The target was a MobA-like NTP transferase domain-containing protein from Alphaproteobacteria.

Target sequence: MTRVALVLAAGLATRFGSDKLSAPLNGEPLLFHAIRAARAAPVSRVIVVARRGLETGIWESSPPVEIVRIASTSLSQSLQAGIAAAATADGAFVFLGDMPRIPLGIAERLAHAIGDGFAAMPREGGRPGHPVLLSARAFPAIAGLTGDQGAGKLLRQRPDVVFVDCTDPAIHADVDVPADLAQLRSGTEPG

Starting minibinder: MEFSFEDKKKLAKEFVKELKKKGFKHIKMDEDSLKVFVKKKNTIYFFDFDKFDEDDLELFEELLE

The predicted pose of the binder on its target:
Amino acid sequence: MTRVALVLAAGLATRFGSDKLSAPLNGEPLLFHAIRAARAAPVSRVIVVARRGLETGIWESSPPVEIVRIASTSLSQSLQAGIAAAATADGAFVFLGDMPRIPLGIAERLAHAIGDGFAAMPREGGRPGHPVLLSARAFPAIAGLTGDQGAGKLLRQRPDVVFVDCTDPAIHADVDVPADLAQLRSGTEPG
Amino acid sequence: MEFSFEDKKKLAKEFVKELKKKGFKHIKMDEDSLKVFVKKKNTIYFFDFDKFDEDDLELFEELLE
Repeated sequence: MTRVALVLAAGLATRFGSDKLSAPLNGEPLLFHAIRAARAAPVSRVIVVARRGLETGIWESSPPVEIVRIASTSLSQSLQAGIAAAATADGAFVFLGDMPRIPLGIAERLAHAIGDGFAAMPREGGRPGHPVLLSARAFPAIAGLTGDQGAGKLLRQRPDVVFVDCTDPAIHADVDVPADLAQLRSGTEPG
Repeated sequence: MEFSFEDKKKLAKEFVKELKKKGFKHIKMDEDSLKVFVKKKNTIYFFDFDKFDEDDLELFEELLE
């Protein structure tokens, strides 16, 4: 079974007021934390779907990181581009580039739990989060997404989505405004 | 200005022709969705001619760099 990890990094940072994915967190761009989490997943390669000009870093060793550049800032089109680049993979993890604190072990737990499910998601406090593991059966439905729709649109109310309960709220924690990043820096700057 | 699907498809095909003339060898076009993929080294550049705009022109400039 061959899986890939997608990191969706083409979105606009209009509410952040600057290039949020390049903003430093612990001495590295915010995006790099998300890529590192994706590289810890049980995957053959990582696909970063990035807007024009975004620095995506240099990633040595396995799994390799492939870059897909797109003009669109819509979530649906970035996911579509990533799924197209996944080609004949049997599944895809969907990470968001603005979620820097995804626990490194969660993707492995999703892979173990999914079985023949349509998808798997982590769940904390009754609320599903990221990353999302999509089976290849979900890939054709991605083509029907529009605008700011993501994988959540496909998965709402399906009986064949597997949930993995965890206690880490970081599966919900994205950076959307400068205050979000400031909070992460405060929690991680004691040195 | 409004463009029909056939007009957009024609533009996408012309774009692929221009890429080939510039020496790009790894080009894929999906005629039903008007999506064009062109690989340069370790990067895939994705163009959606159904929704082609100024941002796509800027991406094309990055591809040519």

All structures and binding effects described here were computational predictions, not measurements.

## Design 1: F46D

F46D was predicted to be neutral, so the starting binder remained the baseline. In the binder's third strand, aspartate kept the backbone hydrogen bond to target R69 and the contact with I70, but not with A81. Binder F37 and I44 also lost their nonpolar contacts, so strand pairing may have sustained the interface.

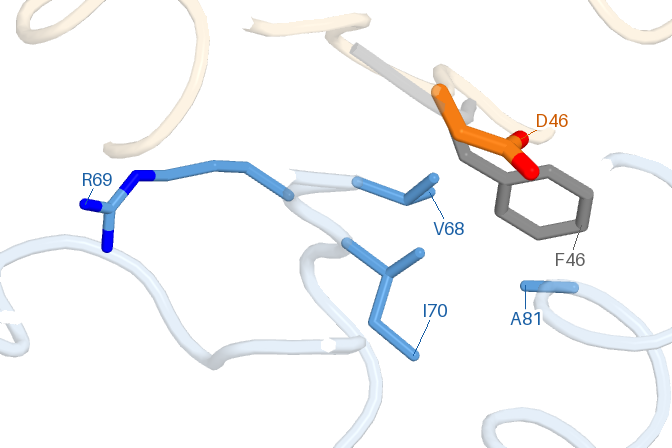
F46D, with the old side chain in gray, the new one in orange and target V68, R69, I70 and A81 in blue. Here and below, any dashes link polar atoms that lie close in one sampled model; the text follows the consensus of the predictions, so the two can differ.

## Design 2: I44L

I44L left predicted affinity about the same. Like isoleucine, leucine at this third-strand position lay against target V68 and formed backbone hydrogen bonds with I67 and R69. The baseline kept I44.

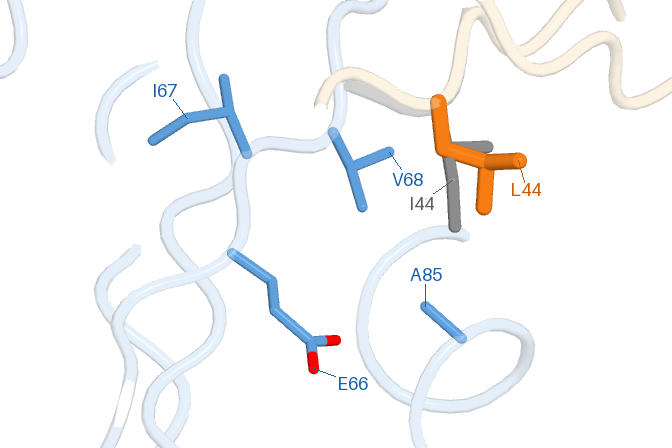
I44L beside target E66, I67, V68 and A85.

## Design 3: I44T + F46D

I44T + F46D was inferior by the score. The binder could no longer be placed reliably on the target. Since F46D alone had been tolerated, reducing both hydrophobic side chains may have removed too much packing around target V68 and I70, although I44T was never tested alone.

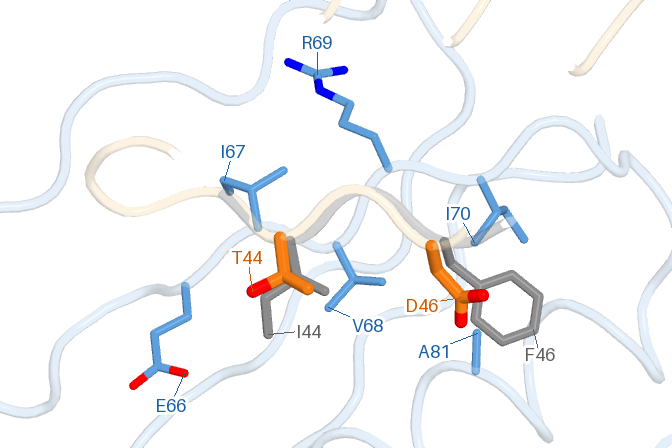
I44T + F46D with target residues E66 through I70 and A81.

## Design 4: Y45H

Predicted affinity was lower with Y45H. The third-strand tyrosine had rested against target R69, and the histidine variant had no dependable binding mode. A smaller, more polar ring probably offered the arginine a poorer surface.

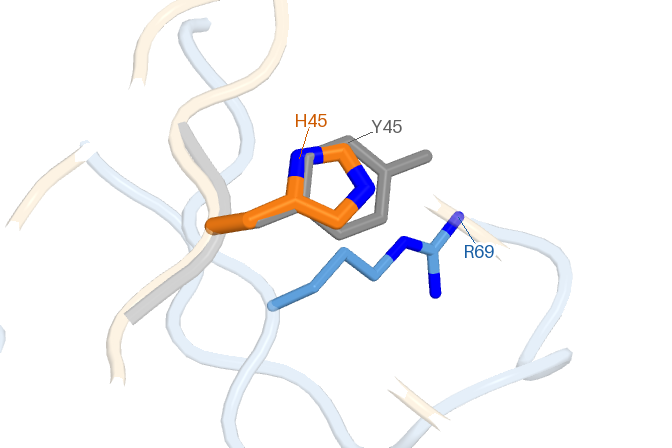
Y45H next to target R69.

## Design 5: M1G

M1G scored level with the baseline and was not kept. Neither residue at the binder's N-terminus made a lasting contact with the target.

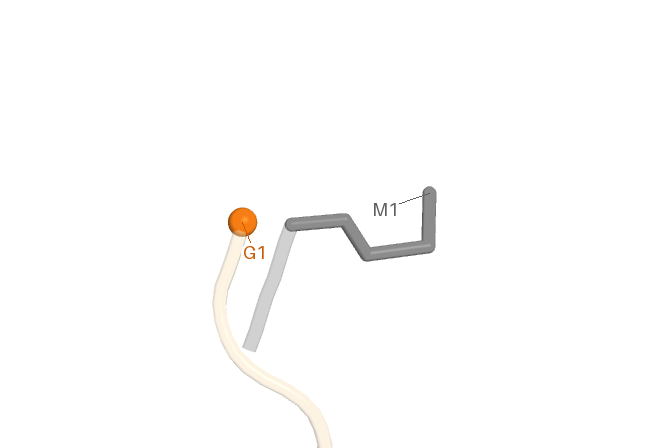
M1G, with no target residue near enough to draw.

## Design 6: I44S

The predicted effect of I44S was neutral, leaving the baseline unchanged. Serine preserved the backbone bonds to target I67 and R69 but gave up the contact with V68. Binder F37 reached target V68 and A85, possibly compensating.

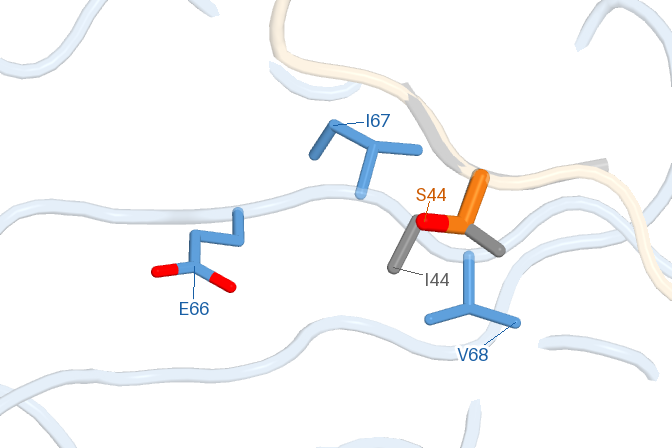
I44S alongside target E66, I67 and V68.

## Design 7: D55L + L59Q

D55L + L59Q was predicted to be strongly deleterious. In the binder's second helix, D55 had touched target A71, while L59 had nestled among R52, R69, I70 and A71. No trustworthy complex emerged afterward. A polar amide in the leucine's place was a plausible cause, but the substitutions were not separated.

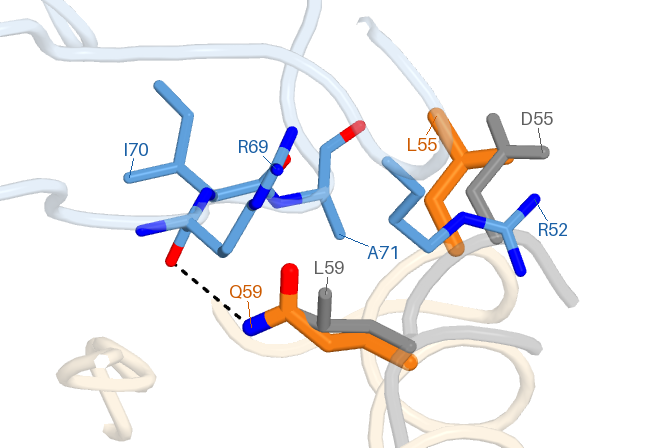
D55L + L59Q with target R52, R69, I70 and A71.

## Design 8: F37L

F37L was superior by the score and entered the baseline. This second-strand residue had contacted target A84, and leucine added A85, perhaps fitting the small helical alanines better than a rigid ring. Elsewhere, binder K35 met target Q80, while binder E62 lost its interactions with target R52, G53 and R69.

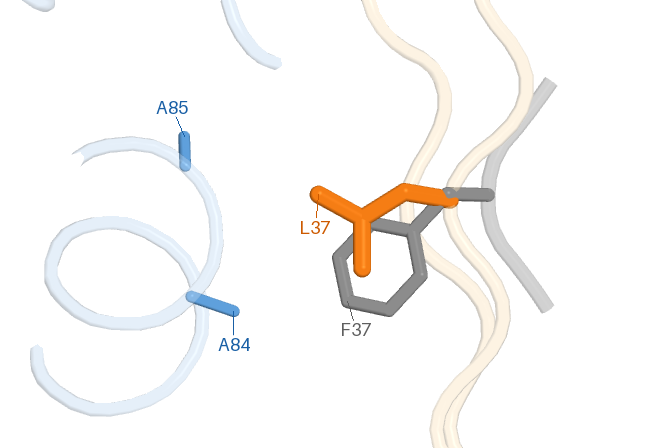
F37L facing target A84 and A85.

## Design 9: K39R

K39R made no appreciable difference to predicted affinity and was not retained. The second-strand lysine had lacked a stable partner, whereas arginine formed a salt bridge with target E66. Such pairs often barely repay the cost of shedding water.

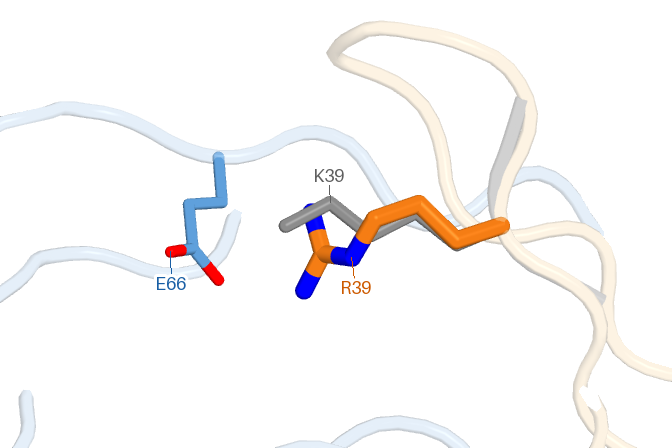
K39R near target E66.

## Design 10: E58L

E58L was predicted to be neutral. Leucine in the second helix still leaned on target R52 but could not reproduce the glutamate's salt bridge, suggesting that this bridge was dispensable.

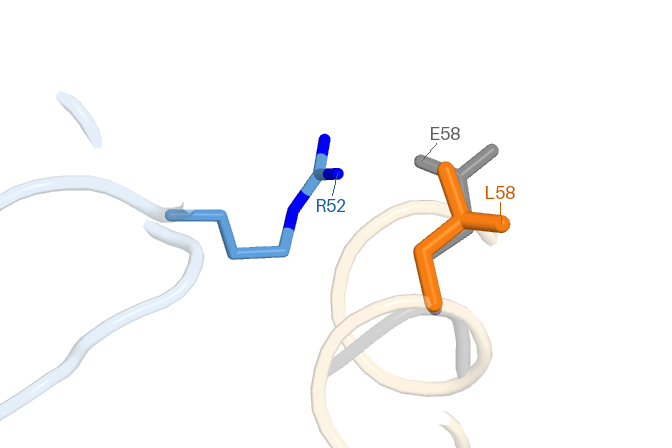
E58L beside target R52.

## Design 11: E58D

With E58D, the score was essentially unchanged, so E58 stayed. The shorter acid touched target R52 without a salt bridge, and binder D56 lost contact with target A71. Neither loss appeared to matter much.

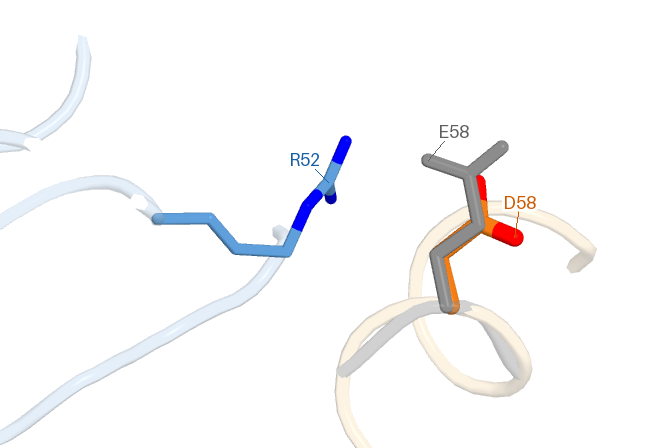
E58D beside target R52.

## Design 12: T43E + D55K

Predicted affinity was higher with T43E + D55K, and both joined F37L in the baseline. In the third strand, E43 kept threonine's contacts with target I67 and R69 and added a salt bridge to R69. Binder position 55 only grazed the target before and after, which made E43 the likelier contributor, though unproven.

Binder E62 also gained a salt bridge to target R52, while binder L37, D48 and D56 lost contacts with target A85, Q77 and A71, respectively.

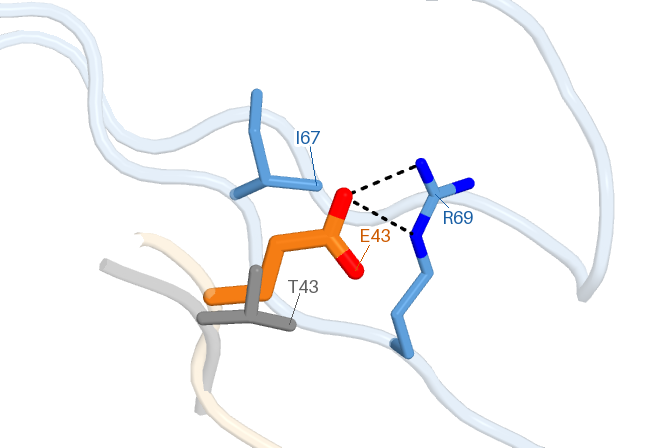
T43E with target I67 and R69.

## Design 13: K51R + L59K

K51R + L59K was far inferior by the score. Binder K51, in a loop, had contacted target Q77, and binder L59 had sat between target R52 and R69. The variant's placement was uncertain. Putting a positive charge between two arginines seemed more disruptive than the conservative loop substitution, but neither was tested alone.

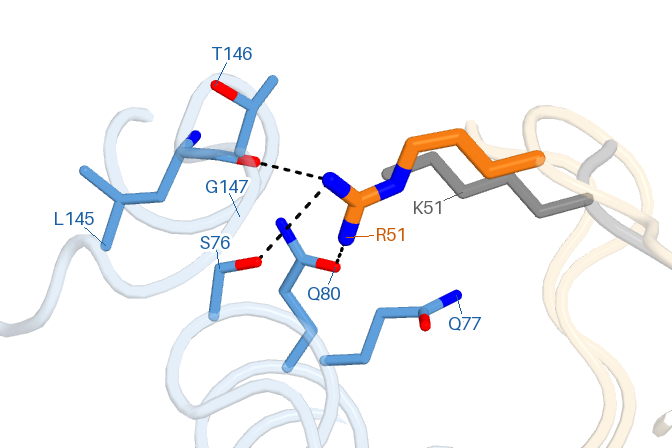
K51R with nearby target residues, including Q77, Q80 and L145.

## Design 14: E43I + L59D

E43I + L59D was predicted to be deleterious. Isoleucine lost the salt bridge to target R69 and the contact with I67. Aspartate bridged to R69 and hydrogen-bonded to the target's A71 backbone, but lacked leucine's packing against R52, I70 and A71. Binder E62 gained a bridge to R69 as binder E58 lost its bridge to R52. The new polar contacts apparently could not cover the combined losses.

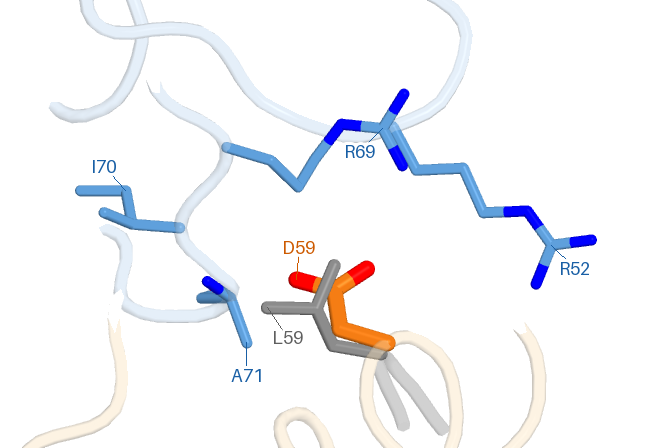
L59D among target R52, R69, I70 and A71.

## Design 15: K39R

Repeated on the updated baseline, K39R was again predicted to be neutral and was left out. Arginine only brushed target E66, adding little over a lysine that made no consistent contact.

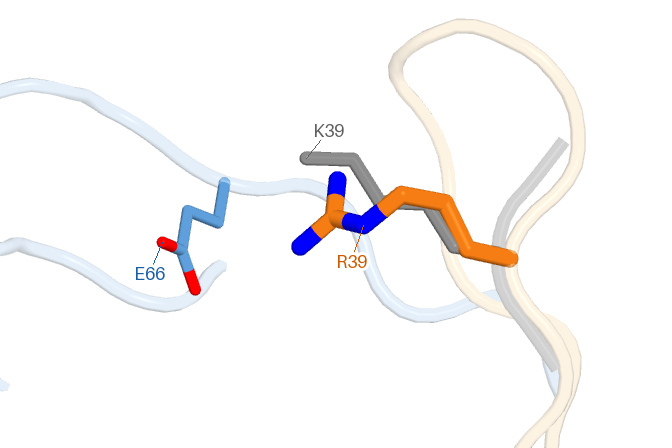
K39R and target E66.

## Design 16: E43R + K55F

Predicted affinity was much lower with E43R + K55F, and no reliable bound arrangement was found. Reversing the charge at binder position 43 probably turned attraction to target R69 into repulsion. Binder K55 had only skimmed target A71, but a penalty from the bulky phenylalanine could not be excluded.

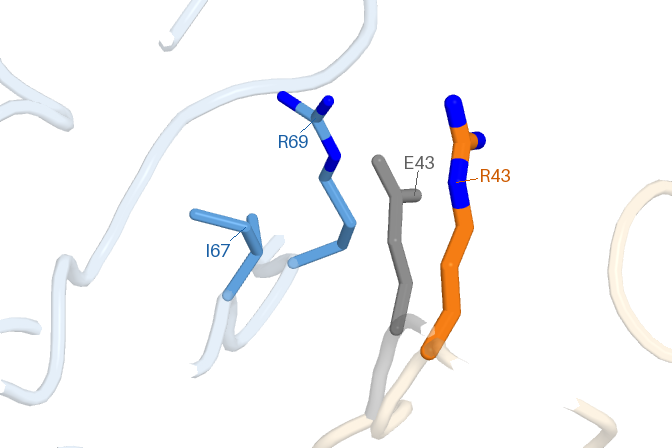
E43R with target I67 and R69.

## Design 17: E62D

E62D was predicted to be beneficial and was carried forward. In the second helix, aspartate retained the salt bridge to target R52 but no longer packed against it, while binder E58 picked up that packing. The shorter side chain may have let both acids fit around the arginine more comfortably.

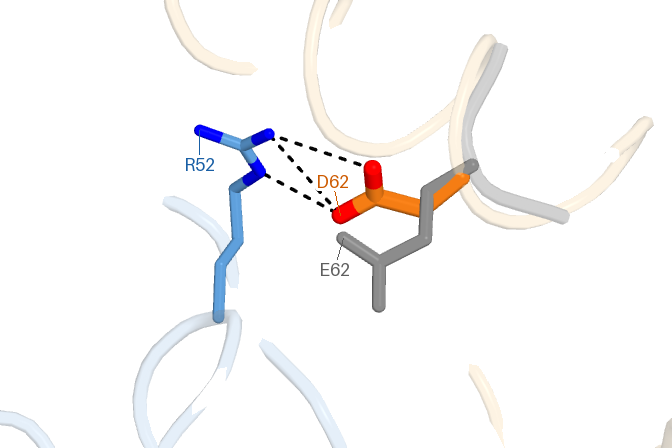
E62D next to target R52.

## Design 18: K28R

K28R was on a par with the baseline by the score and was not adopted. The first-strand lysine had made no persistent contact, whereas arginine hydrogen-bonded to the backbone of target A84, and binder L37 regained target A85. The contacts did not explain why these additions brought no gain.

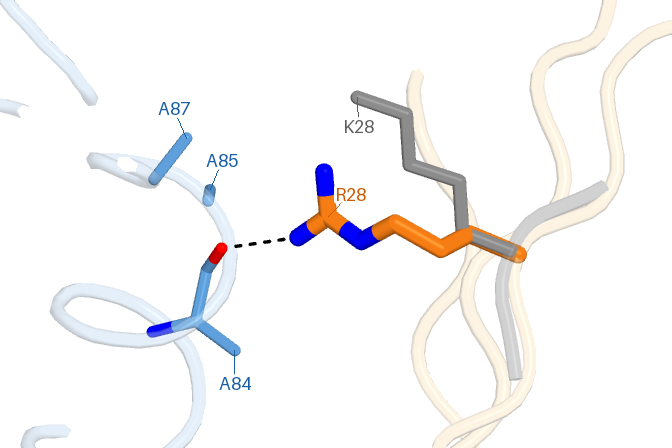
K28R near target A84, A85 and A87.

## The final design and what the target favored

The best design was design 17, carrying F37L + T43E + D55K + E62D. Its predicted affinity was much higher than the starting binder's, and its interface was modelled with confidence.

Final sequence: MEFSFEDKKKLAKEFVKELKKKGFKHIKMDEDSLKVLVKKKNEIYFFDFDKFDEKDLELFEDLLE

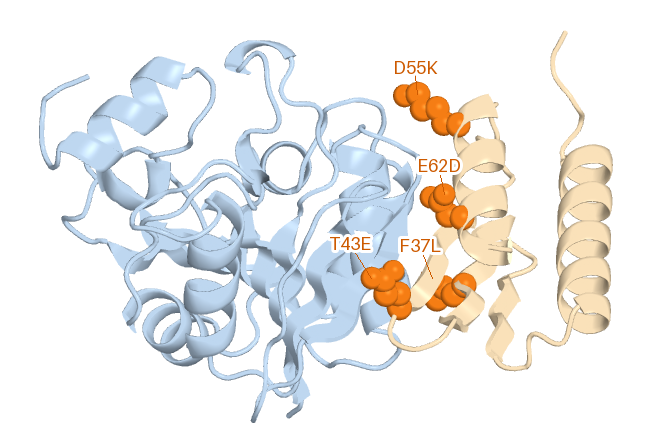
The final complex, with the target in pale blue, the binder in pale orange and side chains that differ from the start as orange spheres.

The predictions favored a binder strand paired with target I67 and R69 through the backbone of positions 44 and 46. Each position tolerated a small polar residue, but polar residues at both fared worse. Tyrosine was preferred to histidine at binder position 45, and leucine to phenylalanine at 37, opposite target A84.

Around target R69 and R52, the predictions favored a hydrophobic residue flanked by acids: leucine at binder position 59, glutamate at 43 and aspartate at 62. Every design that made 59 polar or charged, or replaced E43, scored worse, so those substitutions looked best avoided, although the evidence came only from paired changes. Binder position 58 was permissive, and extra polar contacts from arginine at 28 or 39 brought no predicted benefit.